# Minibinder variants against a 4Fe-4S Mo/W bis-MGD-type domain-containing protein

This site on a bacterial 4Fe-4S Mo/W bis-MGD-type domain-containing protein posed a problem of mixed chemistry. Threonine-rich strands offered hydrogen bonds, a helix presented greasy methionine and valine side chains, and the surrounding loops carried arginines. A 75-residue minibinder had to meet all of these at once. Every complex described here was modelled, and every binding outcome was predicted from those models rather than measured.

Target sequence: MSQALTCIVCPVGCSLNIDEEGHVSGNHCKRGLAFAKSETTNPTRVVTTTIAIEGAIYRRLPVVSSQPVPKSKMMEFVKAVQLIKVEAPVSCGDVILSDVLGLGIDVIASRTLKRCQDVK

Starting binder: MKWKDFSKRQQQNIENLGMAVENAAKHGMSAEDLAMEILYQVSESKKDLKMMFRYLLDQVSEEDKIVVREILKML

Predicted structure:
């Protein structure tokens, strides 16, 4: 059974097709080819999400996995991260949660958010 | 719809969705994966989500538009 993907590596947004033997078609560039092959041989995904934060001007903090997460674990990974609430300030690159699900993968702040001044 | 036509709650949701799109695009998360995450986490109706993402389509960078367009196809 062939597999269809939308390539996200460039603005063209190629419609890719991967046959049962792993042959990729529909790509317009080598990066689309590489993207498709990664999906079929080692299905891991960078995971981004937002989590609750207090004391900042925004209510959410964008975060990212420190390395690609196995696709089969992605929803569990996001659910575990969504349980976390943090306090400002937070610096880009701060480890928010370490060793999520025992995978050796951390969750890292994608953005710096300073603490709002406390006004009485 | 213009920004001021949205309620404060809707404006917060749009900001959060824009943040999520930008973050996903920056780090290479697929639009499919992001859409699934959003549908499970956000209690907004599909109609309201479509409206919010249509607004975002006009506001985001060309790189981010790819993600928004794919999400709109799934809604």

At the start, binder helix 1 lay against the target's strands and nearby loops, while helix 2 reached target M74, M75 and V78. Each candidate was made from the reference, the best design up to that point, and compared with it.

## N23E and E37M

Judged against the reference, N23E with E37M conferred greatly diminished predicted binding. Binder N23 had hydrogen-bonded to target S110 and the backbone of V63, and binder E37 to target T49. The candidate could not be placed reliably on the target, so its contacts were unreadable and neither mutation could be blamed alone. Both were dropped.

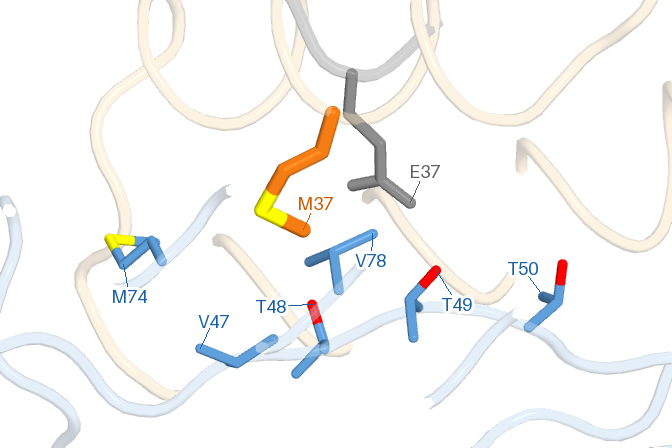
E37M near target T49, M74 and V78, with the old side chain in gray, the new one in orange and target residues in blue. In every panel, a dashed line is a polar contact in that particular model; the text counts only contacts that most of the models share.

## E70S

The change to E70S left the binder's predicted hold neither tighter nor looser. Position 70 sat in binder helix 4, where neither glutamate nor serine kept up any contact with the target. The starting design remained the reference.

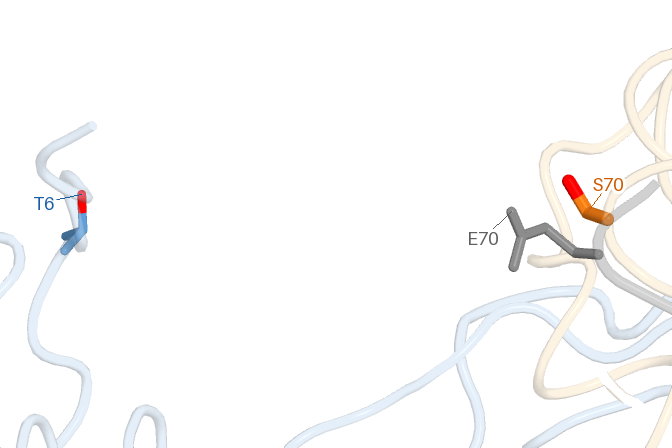
E70S, shown with target T6.

## E37I

In mutant E37I, predicted target binding was enhanced. This helix 2 residue gave up its hydrogen bond to target T49 but still lay against V78. Binder Q41 took over the bond to T49, and binder M36 came to rest on target M75. A hydrocarbon side chain probably suited the valine better than a carboxylate, which is costly to shield from water. This candidate became the reference.

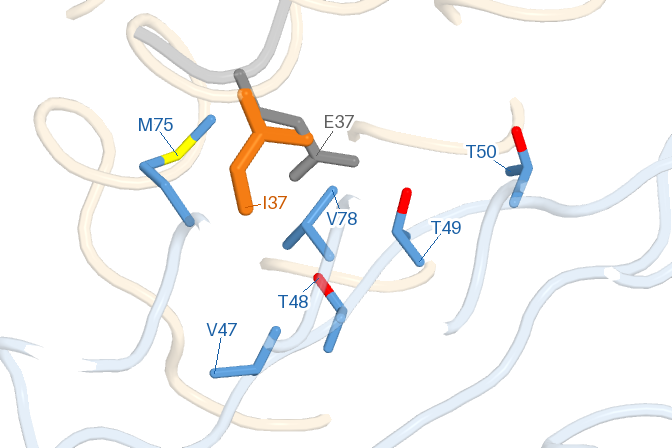
E37I among target T49, M75 and V78.

## M36F

The binder bearing M36F underperformed the reference in the predictions. Both side chains touched target M75 from helix 2, so the contacts did not explain the decline. A rigid ring may have fitted less comfortably than flexible methionine, which was kept.

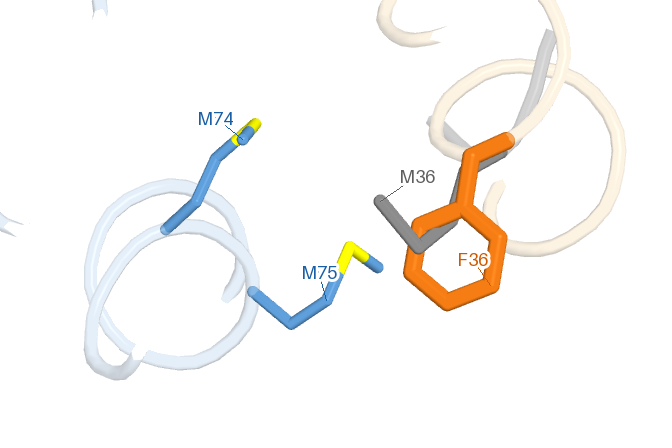
M36F beside target M74 and M75.

## Q12D and Y40F

Together, Q12D and Y40F within the binding region were predicted to favor binding. In helix 1, Q12 had leaned on target R59, whereas D12 only grazed it. In helix 2, F40 met target M75, V78 and K79 as tyrosine had. Binder N16 gained a hydrogen bond to target T50 and binder M19 reached target L61, while binder Q41 lost its bond to target T49.

An acid near an arginine could have helped, as could a less polar ring, but this candidate did not separate the two. Both entered the reference.

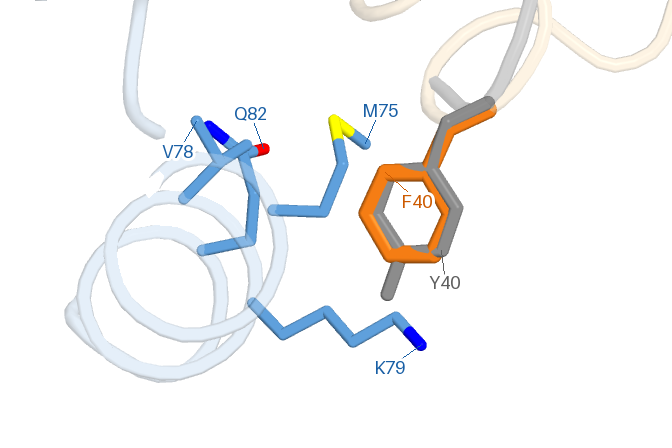
Y40F with target M75, V78, K79 and Q82.

## F40M

The modelled grip of the F40M variant loosened. Methionine still reached target M75, V78 and K79, but binder M36 left target M74, and binder Q41 traded a hydrogen bond with target T50 for one with T49. A broad aromatic face may have seated helix 2 better than a thin chain. F40 stayed.

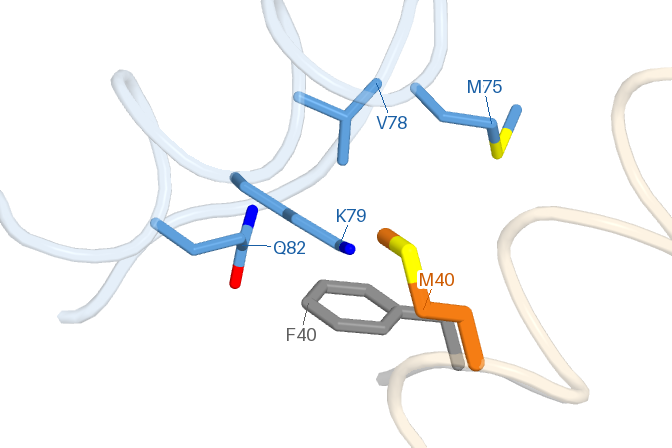
F40M against target M75, V78 and K79.

## N16W and M36I

Compared with the reference, N16W with M36I conferred much weaker computed binding. Tryptophan lay against target T50 and R60 without asparagine's hydrogen bond to T50, and isoleucine kept target M75 but lost M74. Binder M19 shifted from target T50, R60 and L61 toward R111. The bulky indole may have displaced helix 1, although neither mutation was tested alone. Neither was carried forward.

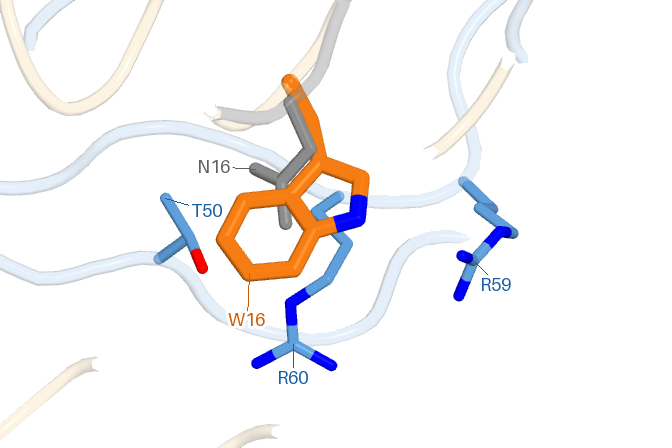
N16W near target T50, R59 and R60, with the old binder laid onto the new pose.

## A35L

The mutation was A35L, and its predicted effect was a tighter hold. Neither alanine nor leucine at this helix 2 position touched the target consistently. Elsewhere, binder F40 gained contact with target Q82, while binder K26, D33 and M36 lost their respective links to target S110, R45 and M74.

These shifts did not readily explain the gain. Leucine may have improved the binder's internal packing. The candidate became the reference.

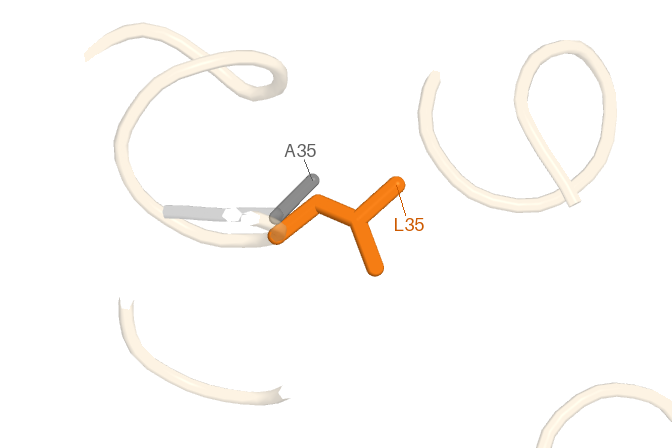
A35L, with no target residue close enough to be drawn.

## M19L

Mutant M19L showed enhanced binding in the predictions. From helix 1, leucine retained target Y58, R60 and P62 and let go of T50 and L61. Binder E22 formed a salt bridge with target R111, and binder K26 regained its hydrogen bond to the backbone of target S110. The shorter, less flexible side chain plausibly let the helix settle so that these polar pairs could form. L19 joined the reference.

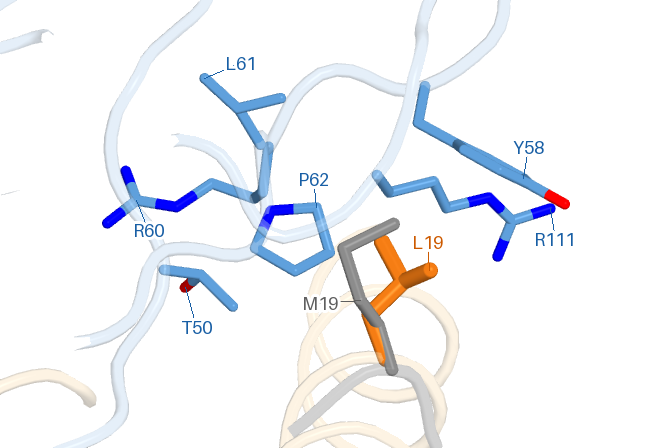
M19L among target Y58, R60, P62 and R111.

## N23E

The binder bearing N23E alone was predicted to fall far short of the reference. Asparagine had hydrogen-bonded to the backbone of target T49 and V63. Glutamate lost those bonds, although it kept its contacts with target T48, P62 and S110 and added a salt bridge to R111. Binder K26 also lost its bond to target S110.

An amide can both donate and accept hydrogen bonds, whereas a carboxylate only accepts them. The new charge pair apparently could not replace that match to the backbone, and N23 stayed.

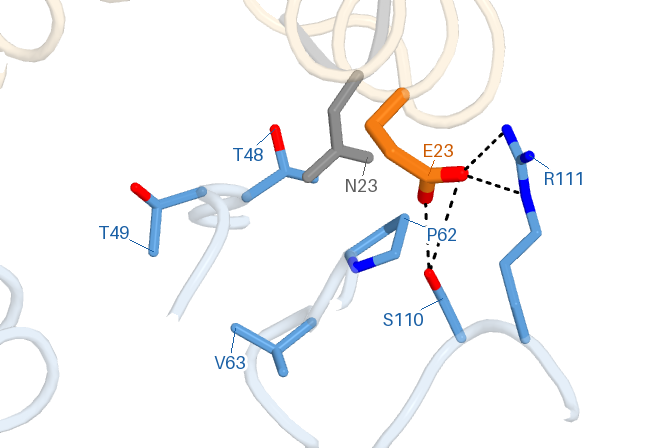
N23E with target T49, V63, S110 and R111.

## D12L

D12L, within the binding region, disfavored binding in the model. In the reference, aspartate by now lay against target R59 and formed a salt bridge with it. Leucine preserved the touch but not the charge pairing, which was the likely cost. D12 was retained.

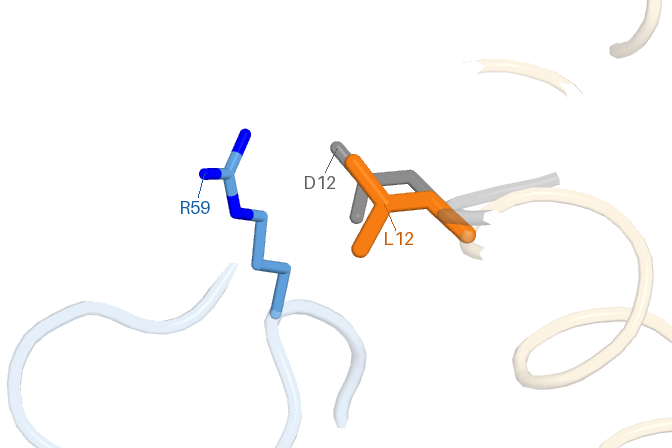
D12L beside target R59.

## E15Y

The predicted grip of the E15Y variant loosened sharply. Tyrosine met target Y58 as glutamate had, but its helix 1 neighbors suffered: binder D12 no longer rested on target R59, binder N16 lost its bond to target T50, and binder L19 left target R60. Accommodating the ring may have shifted the helix. The reference was unchanged.

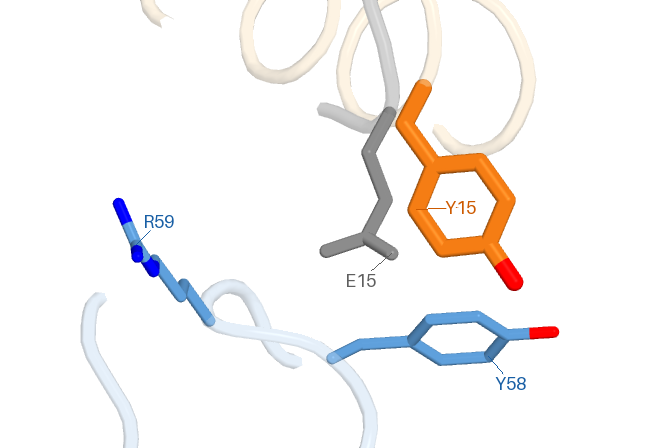
E15Y next to target Y58 and R59.

## F40Y

Set against the reference, F40Y conferred essentially no change in predicted binding. Tyrosine covered target M75, K79 and Q82 but not V78, and binder K26 lost its bond to target S110. Either ring seemed acceptable. This hinted that Q12D had mattered more in the earlier pair, though the surrounding sequence had since changed. The reference kept F40.

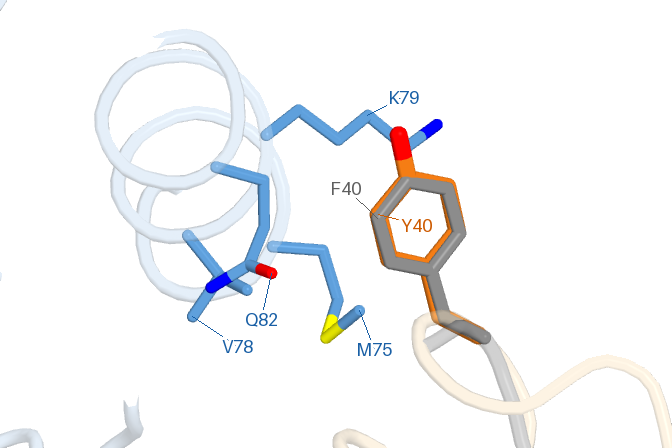
F40Y with target M75, V78, K79 and Q82.

## E15M

With the change to E15M, the binder's computed hold became far looser. Methionine made no lasting contact with target Y58 or any other target residue. Binder N16 and Q41 lost hydrogen bonds to target T50, and binder L19 moved from target R60 toward R111. Similar length was evidently not enough to replace glutamate, and the mutation was dropped.

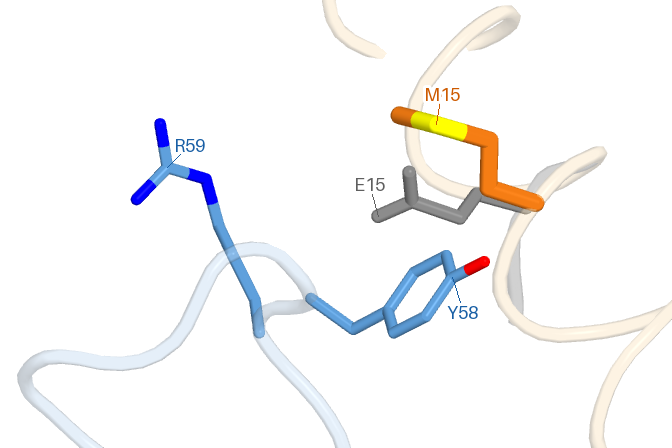
E15M near target Y58 and R59.

## Q41N

For mutant Q41N, predicted target binding was diminished. From helix 2, glutamine had hydrogen-bonded to target Q82 and to both the backbone and side chain of target T50. Asparagine merely rested on Q82. Being one methylene shorter, it probably could not bring its amide within reach. Q41 stayed.

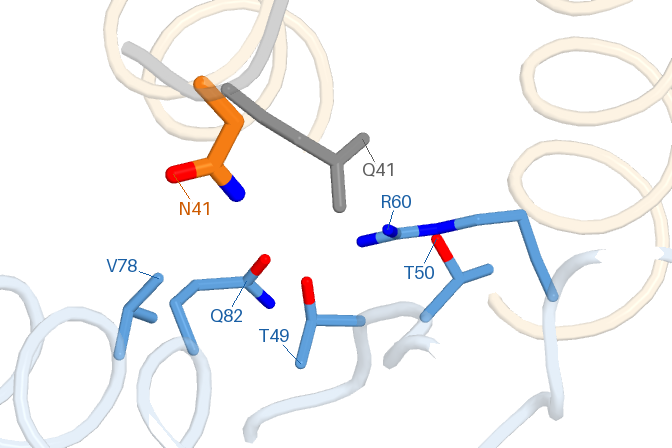
Q41N among target T49, T50 and Q82.

## E15Q

The binder bearing E15Q was predicted to underperform the reference. Glutamine kept the contact with target Y58, yet binder N16 and Q41 again lost bonds to target T50, and binder L19 lost target R60. Because glutamine nearly matches glutamate in shape, the result suggested a role for negative charge near this arginine-bearing loop, even without a salt bridge. E15 was kept.

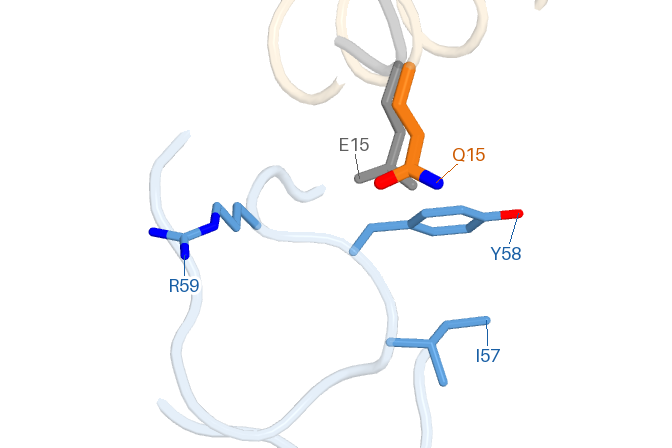
E15Q with target I57, Y58 and R59.

## L19I

Within the binding region, L19I strongly disfavored predicted binding. Isoleucine held target Y58 and P62 but lost R60. Binder D12 and E15 stopped resting on target R59 and Y58, respectively, and binder Q41 lost a bond to target T50. Branching next to the backbone probably disturbed the seating of helix 1. Leucine was retained.

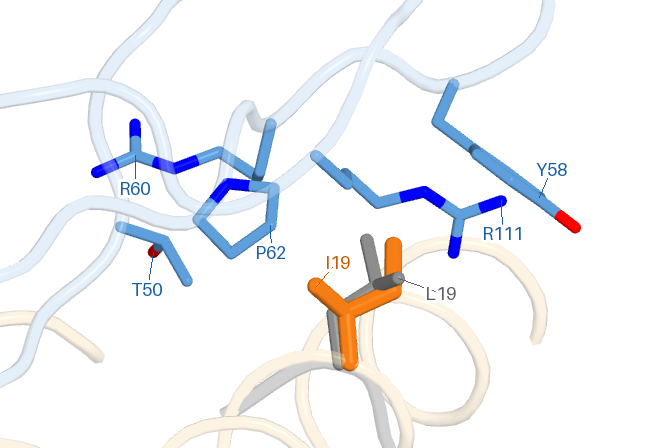
L19I among target Y58, R60 and P62.

## The best design

The best design carried Q12D, M19L, A35L, E37I and Y40F. Its predicted binding was far better than that of the start, and its interface was modelled with confidence.

Final binder: MKWKDFSKRQQDNIENLGLAVENAAKHGMSAEDLLMIILFQVSESKKDLKMMFRYLLDQVSEEDKIVVREILKML

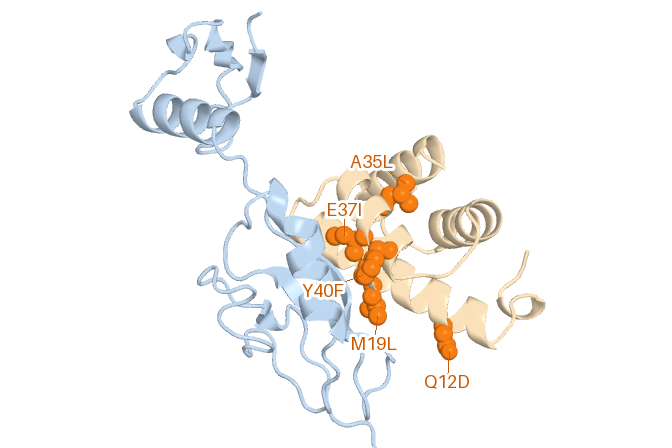
The whole final complex, with the target in pale blue, the binder in pale orange and side chains that differ from the start as orange spheres.

## What the target wanted from a binder

On binder helix 1, the predictions favored asparagine at 23 to pair with the backbone of target T49 and V63, and leucine at 19 to fit against target Y58, R60 and P62. They favored acids at binder positions 12 and 15, beside target R59 and Y58. Binder N16, E22 and K26 added polar links to target T50, R111 and S110, respectively, though none was tested alone.

On binder helix 2, they favored methionine at 36, isoleucine at 37 and an aromatic ring at 40 over the target's M75 and V78 patch. Binder position 41 did better with glutamine, long enough to bridge target T50 and Q82, and position 35 with leucine, despite its lack of steady target contact.

The predictions argued against glutamate at binder positions 23 and 37, and against removing the acids at 12 and 15. They also penalized isoleucine at 19, phenylalanine at 36, methionine at 40 and a shortened amide at 41. Even conservative swaps could be costly, often with contacts lost well beyond the mutated residue.